# Fitting a helical minibinder to isochorismatase

This site on isochorismatase poses a problem of mixed chemistry. Proline and phenylalanine rings, which offer nonpolar surface, lie among polar and charged groups that are costly to bury without a partner. A 75-residue minibinder has to accommodate both. All structures and binding effects described here, however believable, come from computation and have not been measured.

Target sequence: MPGHGALFSHTRDNKPPLSSQDKARVEQAVWAASKRWKEGFNDGKAKQCAEAYEKNAEMIATPFGRYIGTAAIQSFWQNLIDQGFSDVKYIEPEIEVISAKAAIIKSKWSMNKAQGIITKELWVIQEDGTAKLRIDLFEAIADKN

Starting binder: MSDSAAKGALNISLMIEALRAAQERGNRRRVIRYLRRKFGDEEDRVRFFEEFRRENGPDASGEDLYRFIMRKIDE

Predicted complex (target, then binder):
């Protein structure tokens, strides 16, 4: 029995729109994973930071380097923590759910000793329903006036 | 036991100081562009810092790093 609700969740455009349920589910999983990453960083736990990434994730931390895989990524975050960086915050984050399995975050970020921009965090929903980073592109110290 | 790039731990604090120096002088974009090219290859990054340390010593400042980078850009 096609219901009234099918009209809003079943469009005939070039591609079907995401259901509001899918969008909310993806956003919730992504924000939860992002929160766990920030907690790890701010608690000085690089291993917890690395757990937010897919096994073969690519991180480009401009201008520091390119890091492939969780071992290299963990080492980067551990090094930053060891050098006294803390208090990471996202400033005016924007999230775009691009499919039932993926979202992109862009944001400014700040830490106690640095600031910058996140140009792309590609978060991907895993088989267990959690989100992990596949691509993480960010830059230290954004341009200012 | 990991034998990754962690053994040559990058001095992030020093680099942030250099980026701040660059920003104060209006050269941030030039420095970022250079470092992005240079640090795309880990071996190039390692050699870059080996040369920096050789010329500037173990106690070099972010200002020293900024000036070293600008010299490399201008060569």
């Amino acid at each position: 029995m096609p219901g009234h609700g099918a009209l809003f969740s079943h469009t005939r455009d070039n591609k079907p729109p995401l259901s509001s349920q899918d969008k909310a589910r993806v956003e919730q999983a992504v924000w939860a994973a992002s929160k766990r990453w920030k907690e790890g960083f701010n608690d000085g736990k690089a291993k917890q930071c690395a757990e937010a990434y897919e096994k073969n994730a690519e991180m480009i931390a401009t201008p520091f380097g390119r890091y492939i895989g969780t071992a290299a990524i963990q080492s980067f975050w551990q090094n930053l923590i060891d050098q006294g960086f803390s208090d990471v915050k996202y400033i005016e984050p924007e999230i775009e759910v691009i499919s039932a399995k993926a979202a992109i975050i862009k944001s400014k970020w700040s830490m106690n000793k640095a600031q910058g921009i996140i140009t792309k965090e590609l978060w991907v929903i895993q088989e267990d329903g959690t989100a992990k980073l596949r691509i993480d592109l960010f830059e230290a110290i954004a341009d200012k006036n | 036991m990991s034998d990754s790039a962690a053994k040559g731990a990058l001095n992030i604090s020093l680099m942030i100081e250099a980026l701040r120096a660059a920003q104060e002088r209006g050269n941030r974009r030039r420095v970022i562009r250079y470092l992005r090219r240079k640090f795309g290859d880990e071996e190039d990054r390692v050699r870059f810092f080996e040369e920096f340390r050789r010329e500037n010593g173990p106690d070099a400042s972010g200002e020293d790093l900024y000036r070293f980078i600008m010299r490399k850009i201008d060569e």

At the start, binder helix 1 and the loop before it lie against target Phe64, Gln83 and Phe85. Helix 2 covers target Pro63 and reaches Glu139, while helix 3 meets target Tyr67. Each step makes substitutions in the binder, starting from the working design, the best one so far. They carry forward only if the step improves on it.

## Around target Pro63

Step 1 introduces R29Q and L35I, which together are predicted to destabilize the complex severely. Binder Leu35 rests on target Pro63 beforehand, while Arg29 has no lasting partner. Isoleucine branches closer to the backbone and may fit the proline less well, but the variant yields no reliable binding geometry in which to check this.

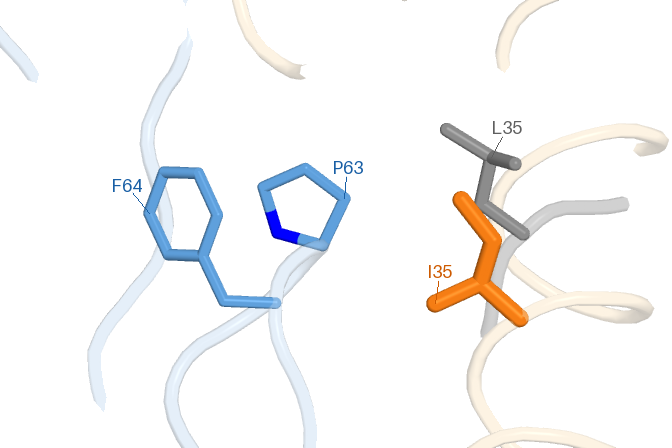
Binder L35I near target Pro63 and Phe64, with the old side chain gray, the new one orange and target residues blue. Only one of the repeated predictions is pictured each time, with dashes for its possible hydrogen bonds; the text counts only contacts that most of the models share.

In step 2, I16L, R29P, I32L and L35I are predicted to diminish binding sharply. Binder residue 16 keeps target Phe64 but trades Phe85 and Ala114 for Asp143, a poorer partner for a hydrocarbon. Residue 32 moves from target Pro63 to Thr62, although Ile35 still meets the proline. Hydrogen bonds to target Lys113 and Tyr67 disappear. Pro29, unable to donate a backbone hydrogen bond, may also disturb helix 2.

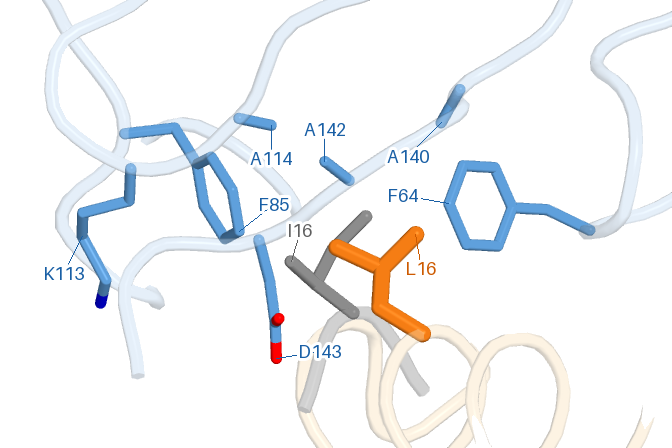
Binder I16L among target Phe64, Phe85, Ala114 and Asp143.

## The hydrophobic patch by target Phe64 and Phe85

Step 3 pairs I12F with G40F, and the result is predicted to stabilize the complex. Binder Phe12 retains isoleucine's contacts with target Phe64, Leu80, Gln83 and Phe85, including the backbone hydrogen bond to Gln83, and extends to Phe76 and Asn79. The larger ring plausibly fills this aromatic patch better. Binder Phe40 lies against target Arg66, where glycine made no steady contact. Either substitution could account for the gain, and both enter the working design.

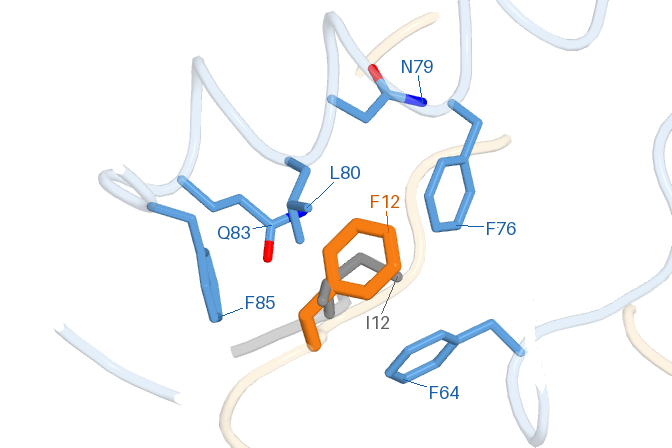
Binder I12F with target Phe64, Phe76, Asn79, Leu80, Gln83 and Phe85.

Step 4, comprising G8F, R36K, K38R and F40G, is predicted to diminish binding. Restoring binder Gly40 removes the packing on target Arg66, and Lys36 touches target Thr62 without arginine's hydrogen bond. Binder Arg45 also loses its bond to target Tyr67, while residues 8 and 38 remain unengaged. This fits a useful role for Phe40 without isolating it.

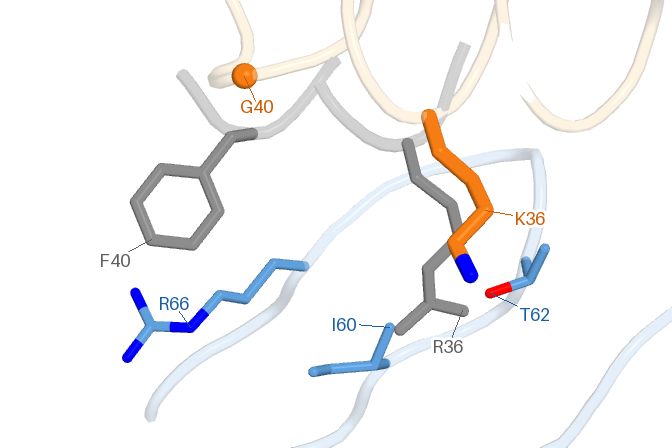
Binder R36K and F40G near target Ile60, Thr62 and Arg66.

With F12H, R20K, R36K and F39L, step 5 is predicted to destabilize the complex greatly. No dependable arrangement of the two chains emerges, so only the old contacts can be read. Binder Phe12 and Phe39 both lie on target Phe64, Arg36 bonds to target Thr62, and Arg20 is peripheral. Placing histidine's polar ring in the hydrophobic patch is one possible cause.

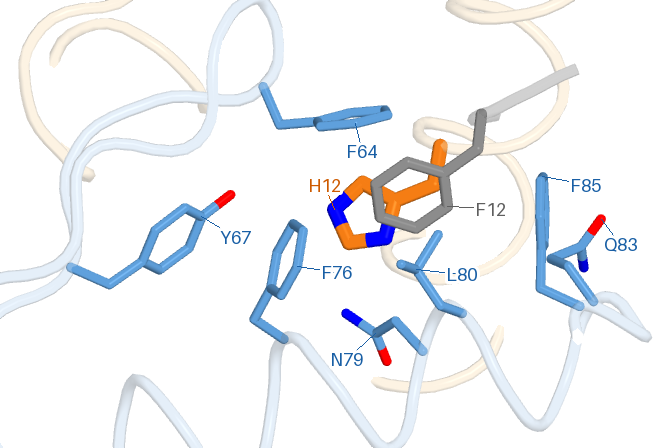
Binder F12H near target Phe64, Phe76, Leu80 and Phe85.

A large drop in binding is predicted for step 6, which combines N11F, R20L, E24N and F39L. Binder Leu20 settles against target Ala142 and Asp143, but Leu39 only grazes Phe64, and residues 11 and 24 have no steady partner. Binder Leu10 leaves target Phe64, and the backbone bonds to target Gln83 pass from residues 10 and 12 to 9 and 13. This rearrangement may cost more than the new contacts return.

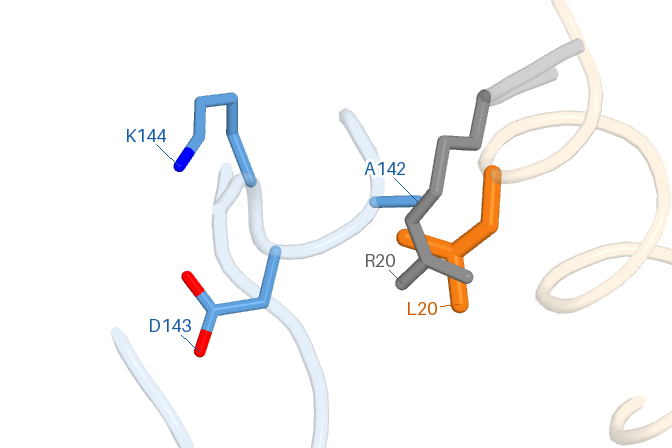
Binder R20L beside target Ala142, Asp143 and Lys144.

Step 7 applies F12I, L19F, R20E and F39I and is predicted to diminish binding markedly. The binder shifts, and Ile12 lacks the ring's contacts with target Leu80, Gln83 and Phe85. Phe19 reaches target Phe64 as well as Pro63, but Ile39 only brushes them. Binder Glu20 finds no partner, perhaps repelled by target Asp143. Binder Leu10 detaches, and Arg28 loses its salt bridge to target Glu139.

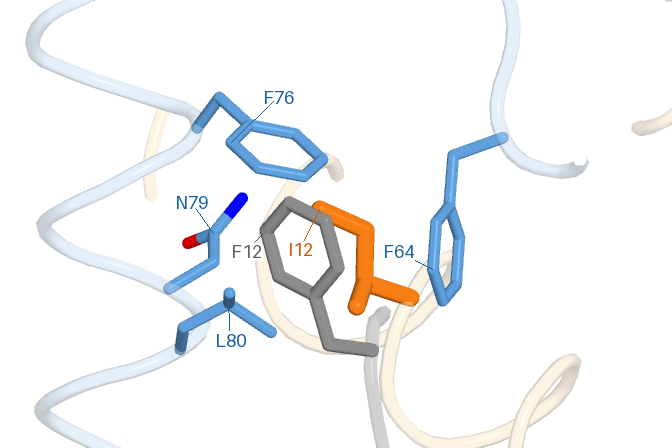
Binder F12I with target Phe64, Phe76, Asn79 and Leu80, the old binder superimposed on the new pose.

Step 8 brings F12L, L19E, R20F and E24R, a set predicted to destabilize the complex heavily. The binder has no trustworthy placement. The old contacts suggest two liabilities: a smaller side chain in the patch that binder Phe12 occupies, and a charge where Leu19 covers target Pro63.

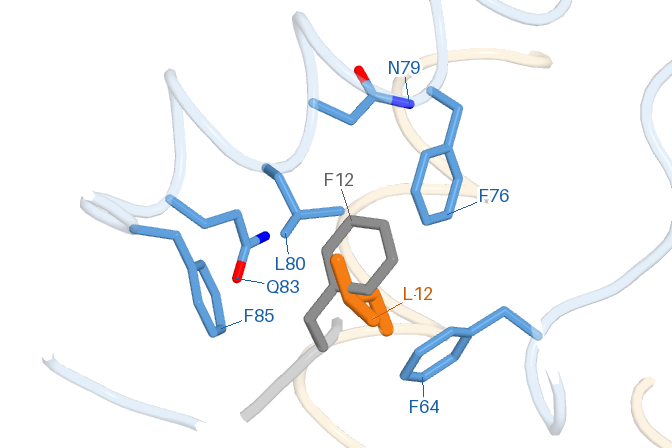
Binder F12L near target Phe64, Phe76, Leu80 and Phe85.

## The polar edges of the site

In step 9, I16L, R20Q, R28L and R36I are predicted to diminish binding. Binder residues 16 and 20 keep similar contacts. Leu28, however, gives up arginine's salt bridge to target Glu139 and its packing on Ile141, and Ile36 cannot hydrogen bond to target Thr62. The lost polar pairings may contribute, as may the departure of binder Ile32 from target Pro63.

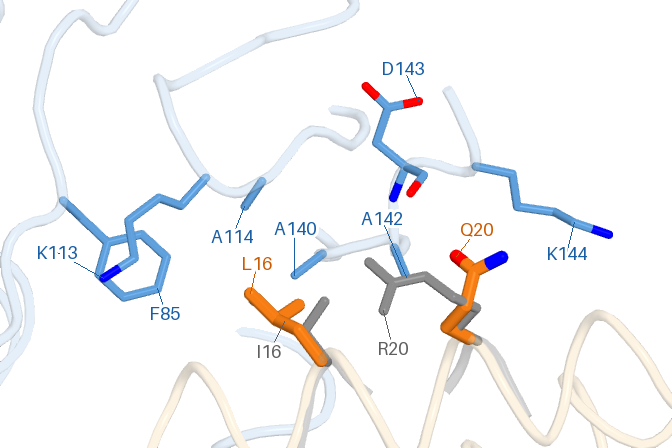
Binder I16L and R20Q near target Phe85, Ala142 and Asp143.

E24Y, R28H, L35Y and F39L make up step 10, for which the complex is predicted to be strongly destabilized. Binder His28, shorter than arginine and mostly neutral, no longer engages target Glu139 or Ile141. Tyr35 stays on target Pro63, but Leu39 comes off Phe64 and Tyr24 finds nothing to hold. Binder Arg45 loses its bond to target Tyr67, so the weakening appears widely spread.

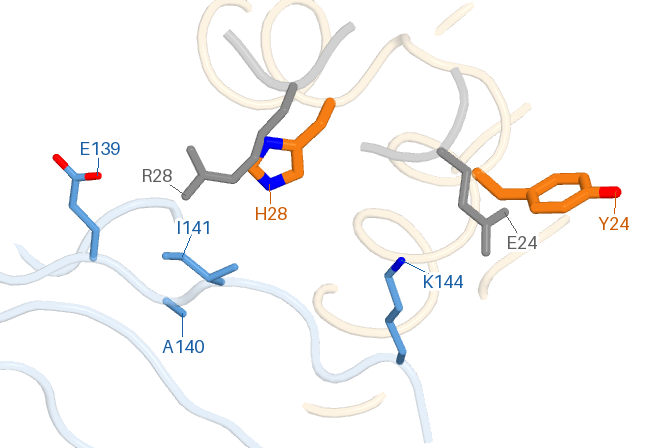
Binder R28H and E24Y near target Glu139, Ala140, Ile141 and Lys144.

Step 11 tests F12L, R28L, R36F and F39H, and is predicted to diminish binding steeply. Binder Leu12 no longer reaches target Phe76, Gln83 or Phe85. The polar links from residue 28 to target Glu139 and from 36 to Thr62 vanish, and binder Leu10 lets go. His39 adds a hydrogen bond to the backbone of target Pro63, apparently too little to compensate.

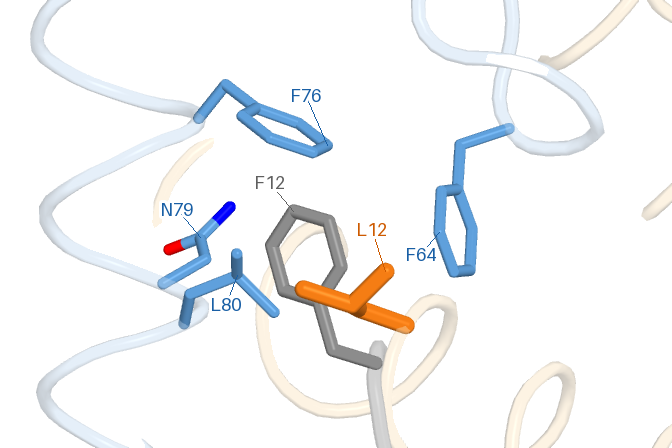
Binder F12L with target Phe64, Phe76, Asn79 and Leu80, the old binder overlaid on the new pose.

For step 12, A9P, N11S, F12N and E24D are predicted to destabilize the complex substantially. Small, polar Asn12 retains only target Phe64 and Leu80, while binder residues 9, 11 and 24 contribute little before or after. The binder moves, losing Leu10's contacts and the salt bridge from Arg28 to target Glu139. An underfilled hydrophobic patch is a likely contributor.

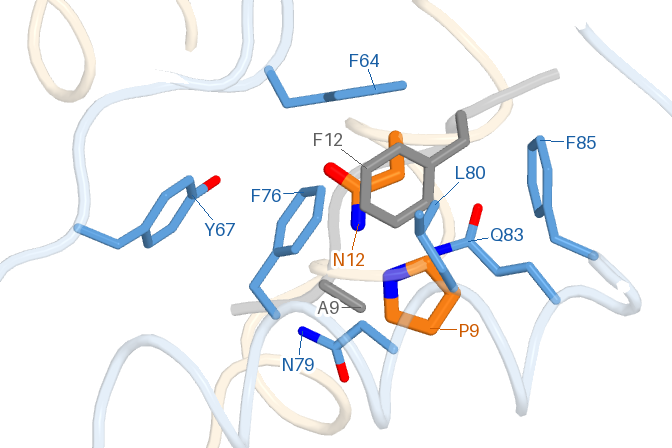
Binder F12N and A9P near target Phe64, Asn79, Leu80 and Gln83.

Step 13 joins R45L with A60G and is predicted to diminish binding. Binder Arg45 donates hydrogen bonds to target Tyr67 and the Phe64 backbone, which leucine's side chain cannot do. Binder Ile32 and Leu35 also leave target Pro63. Binder residue 60 has no steady contact either way, though glycine could loosen its loop.

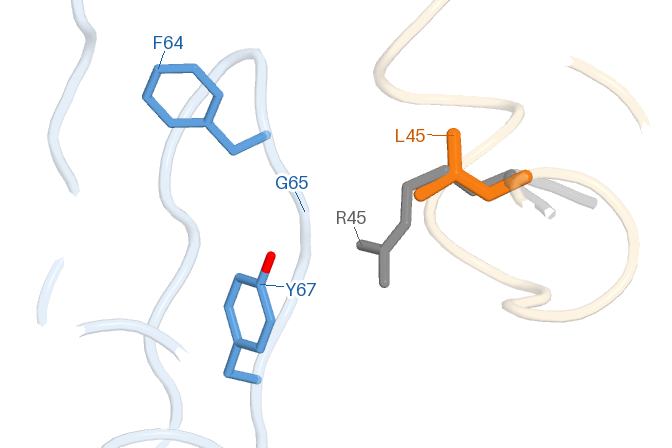
Binder R45L beside target Phe64, Gly65 and Tyr67.

## Along the target strand from Thr62 to Tyr67

Step 14 combines S13T, M15I, R29E and F39L, which are predicted to boost binding. Binder Thr13 hydrogen bonds to target Lys113, which serine barely reached. Ile15 and Leu39 both keep target Phe64, though residue 15 leaves Pro63, and Glu29 has no steady partner. Binder Phe40 gains a backbone-to-backbone bond with target Arg66, and Arg45 packs against target Tyr67. These gains may offset losses that include Arg28's salt bridge. All four substitutions carry forward, showing that F39L, present in earlier setbacks, is tolerated in this combination.

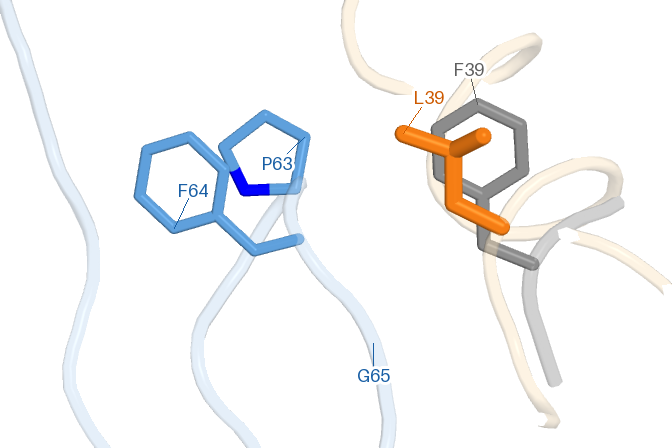
Binder F39L beside target Pro63, Phe64 and Gly65.

The substitutions of step 15, L10A and R36N, are predicted to destabilize the complex profoundly. Binder Ala10 loses leucine's packing on target Phe64 and its backbone bond to Gln83, and Leu39 also leaves Phe64. Asn36 merely skims target Thr62, where arginine packed. Uncovering the Phe64 ring is a reasonable explanation, though the two substitutions are not separated.

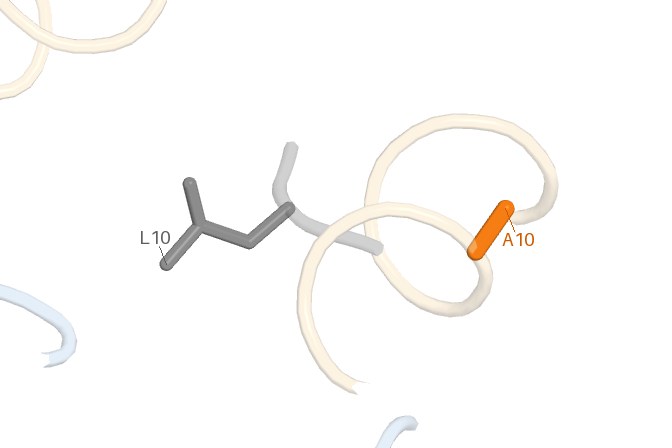
Binder L10A, with the old binder superimposed on the new pose and no target residue close enough to draw.

Step 16, with E17D, Q23A, L35R and L39M, is predicted to diminish binding. Binder Arg35 keeps target Pro63 and bonds to the backbone there and at Phe64, but Met39 has only a faint contact with Phe64. Residues 17 and 23 have little contact to lose. The new bonds may not repay the cost of drawing a charge out of water.

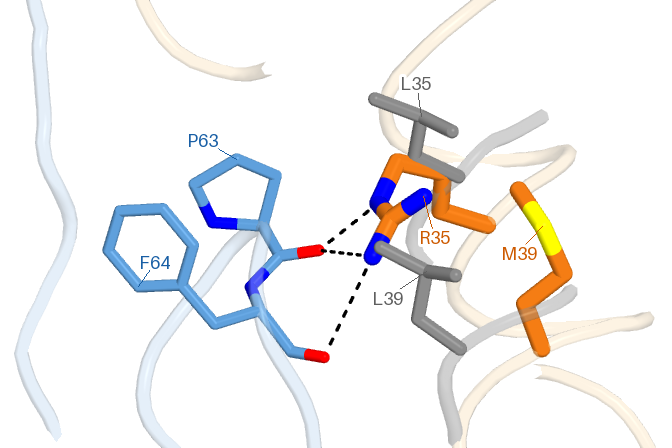
Binder L35R and L39M against target Pro63 and Phe64.

In step 17, I32V, R36S, N56V and D74N are predicted to stabilize the complex. Binder Val32 stays at the fringe, Ser36 gives up arginine's packing on target Thr62, and residues 56 and 74 make no steady contact. Binder Ile16 gains target Ala142, but the contacts do not clearly explain the improvement. The working design takes all four.

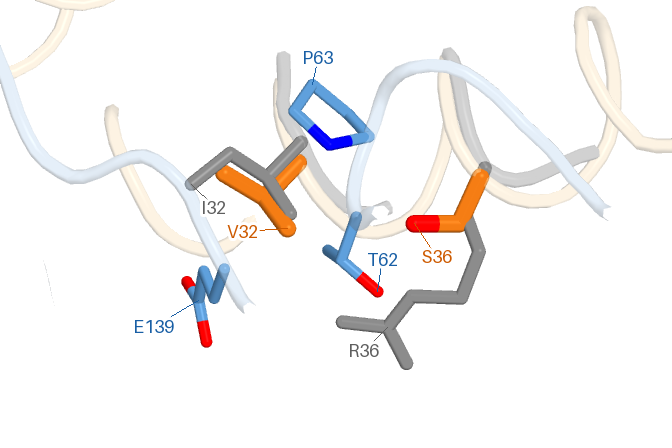
Binder R36S and I32V near target Thr62, Pro63 and Glu139.

A major loss of binding is predicted for step 18, which pairs L19F with R45L. Binder Phe19 keeps target Pro63 and adds Ala140, whereas Leu45 loses target Tyr67. Target Arg66 loses both its backbone bond with binder Phe40 and its salt bridge with binder Asp41. The loosening of this edge may outweigh the extra packing.

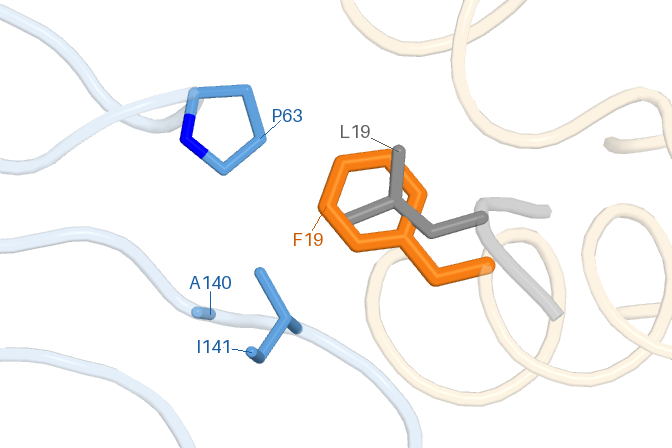
Binder L19F with target Pro63, Ala140 and Ile141.

Step 19 introduces A9S, I15M, L19Y and V32H, together predicted to destabilize the complex. Binder residues 9, 15 and 19 keep their partners, and His32 gains packing on target Pro63 and a hydrogen bond to Glu139. Yet binder Leu35 leaves that proline and Leu39 leaves target Phe64. The bulkier rings may crowd the leucines away.

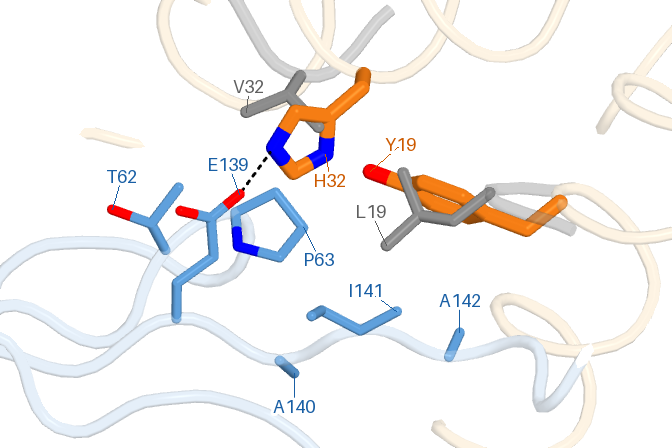
Binder V32H and L19Y near target Thr62, Pro63, Glu139 and Ala140.

## What the target wants from a binder

The best design is that of step 17, which also carries the substitutions of steps 3 and 14. It is predicted to bind far better than the starting binder, with a confidently modelled interface.

Final binder: MSDSAAKGALNFTLIIEALRAAQERGNRERVVRYLSRKLFDEEDRVRFFEEFRREVGPDASGEDLYRFIMRKINE

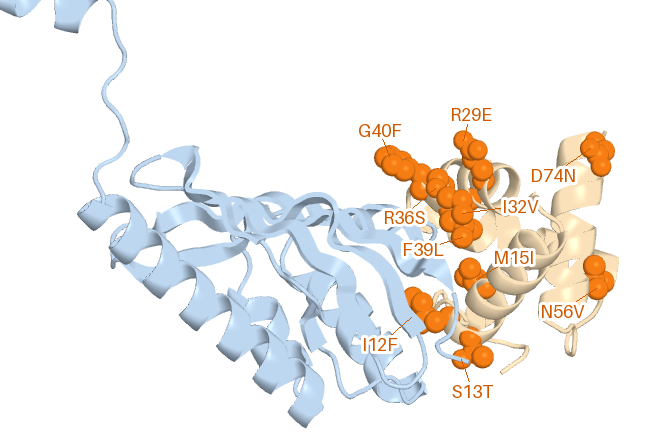
The whole final complex, with the target pale blue, the binder pale orange and side chains that differ from the start as orange spheres.

The predictions favor a hydrophobic center built around target Phe64. Binder Phe12 spans the patch formed with target Phe76, Leu80 and Phe85, while Leu10, Ile15, Ile16 and Leu39 surround the Phe64 ring. The backbones of binder residues 10 and 12 bond to target Gln83, and leucines at 19 and 35 cover target Pro63.

At the rim, the models favor complementary charges: binder Arg28 with target Glu139, Arg20 with target Asp143, and Asp41 with target Arg66. Binder Phe40 also lies along Arg66, and Arg45 rests on target Tyr67. Position 36 can be as small as serine.

The predictions argue against smaller or polar residues at binder position 12, shortening Leu10, bulky or charged replacements at 19 and 35, and removing the arginines at 28 and 45. Because every step changes several residues at once, these preferences remain inferences from combinations.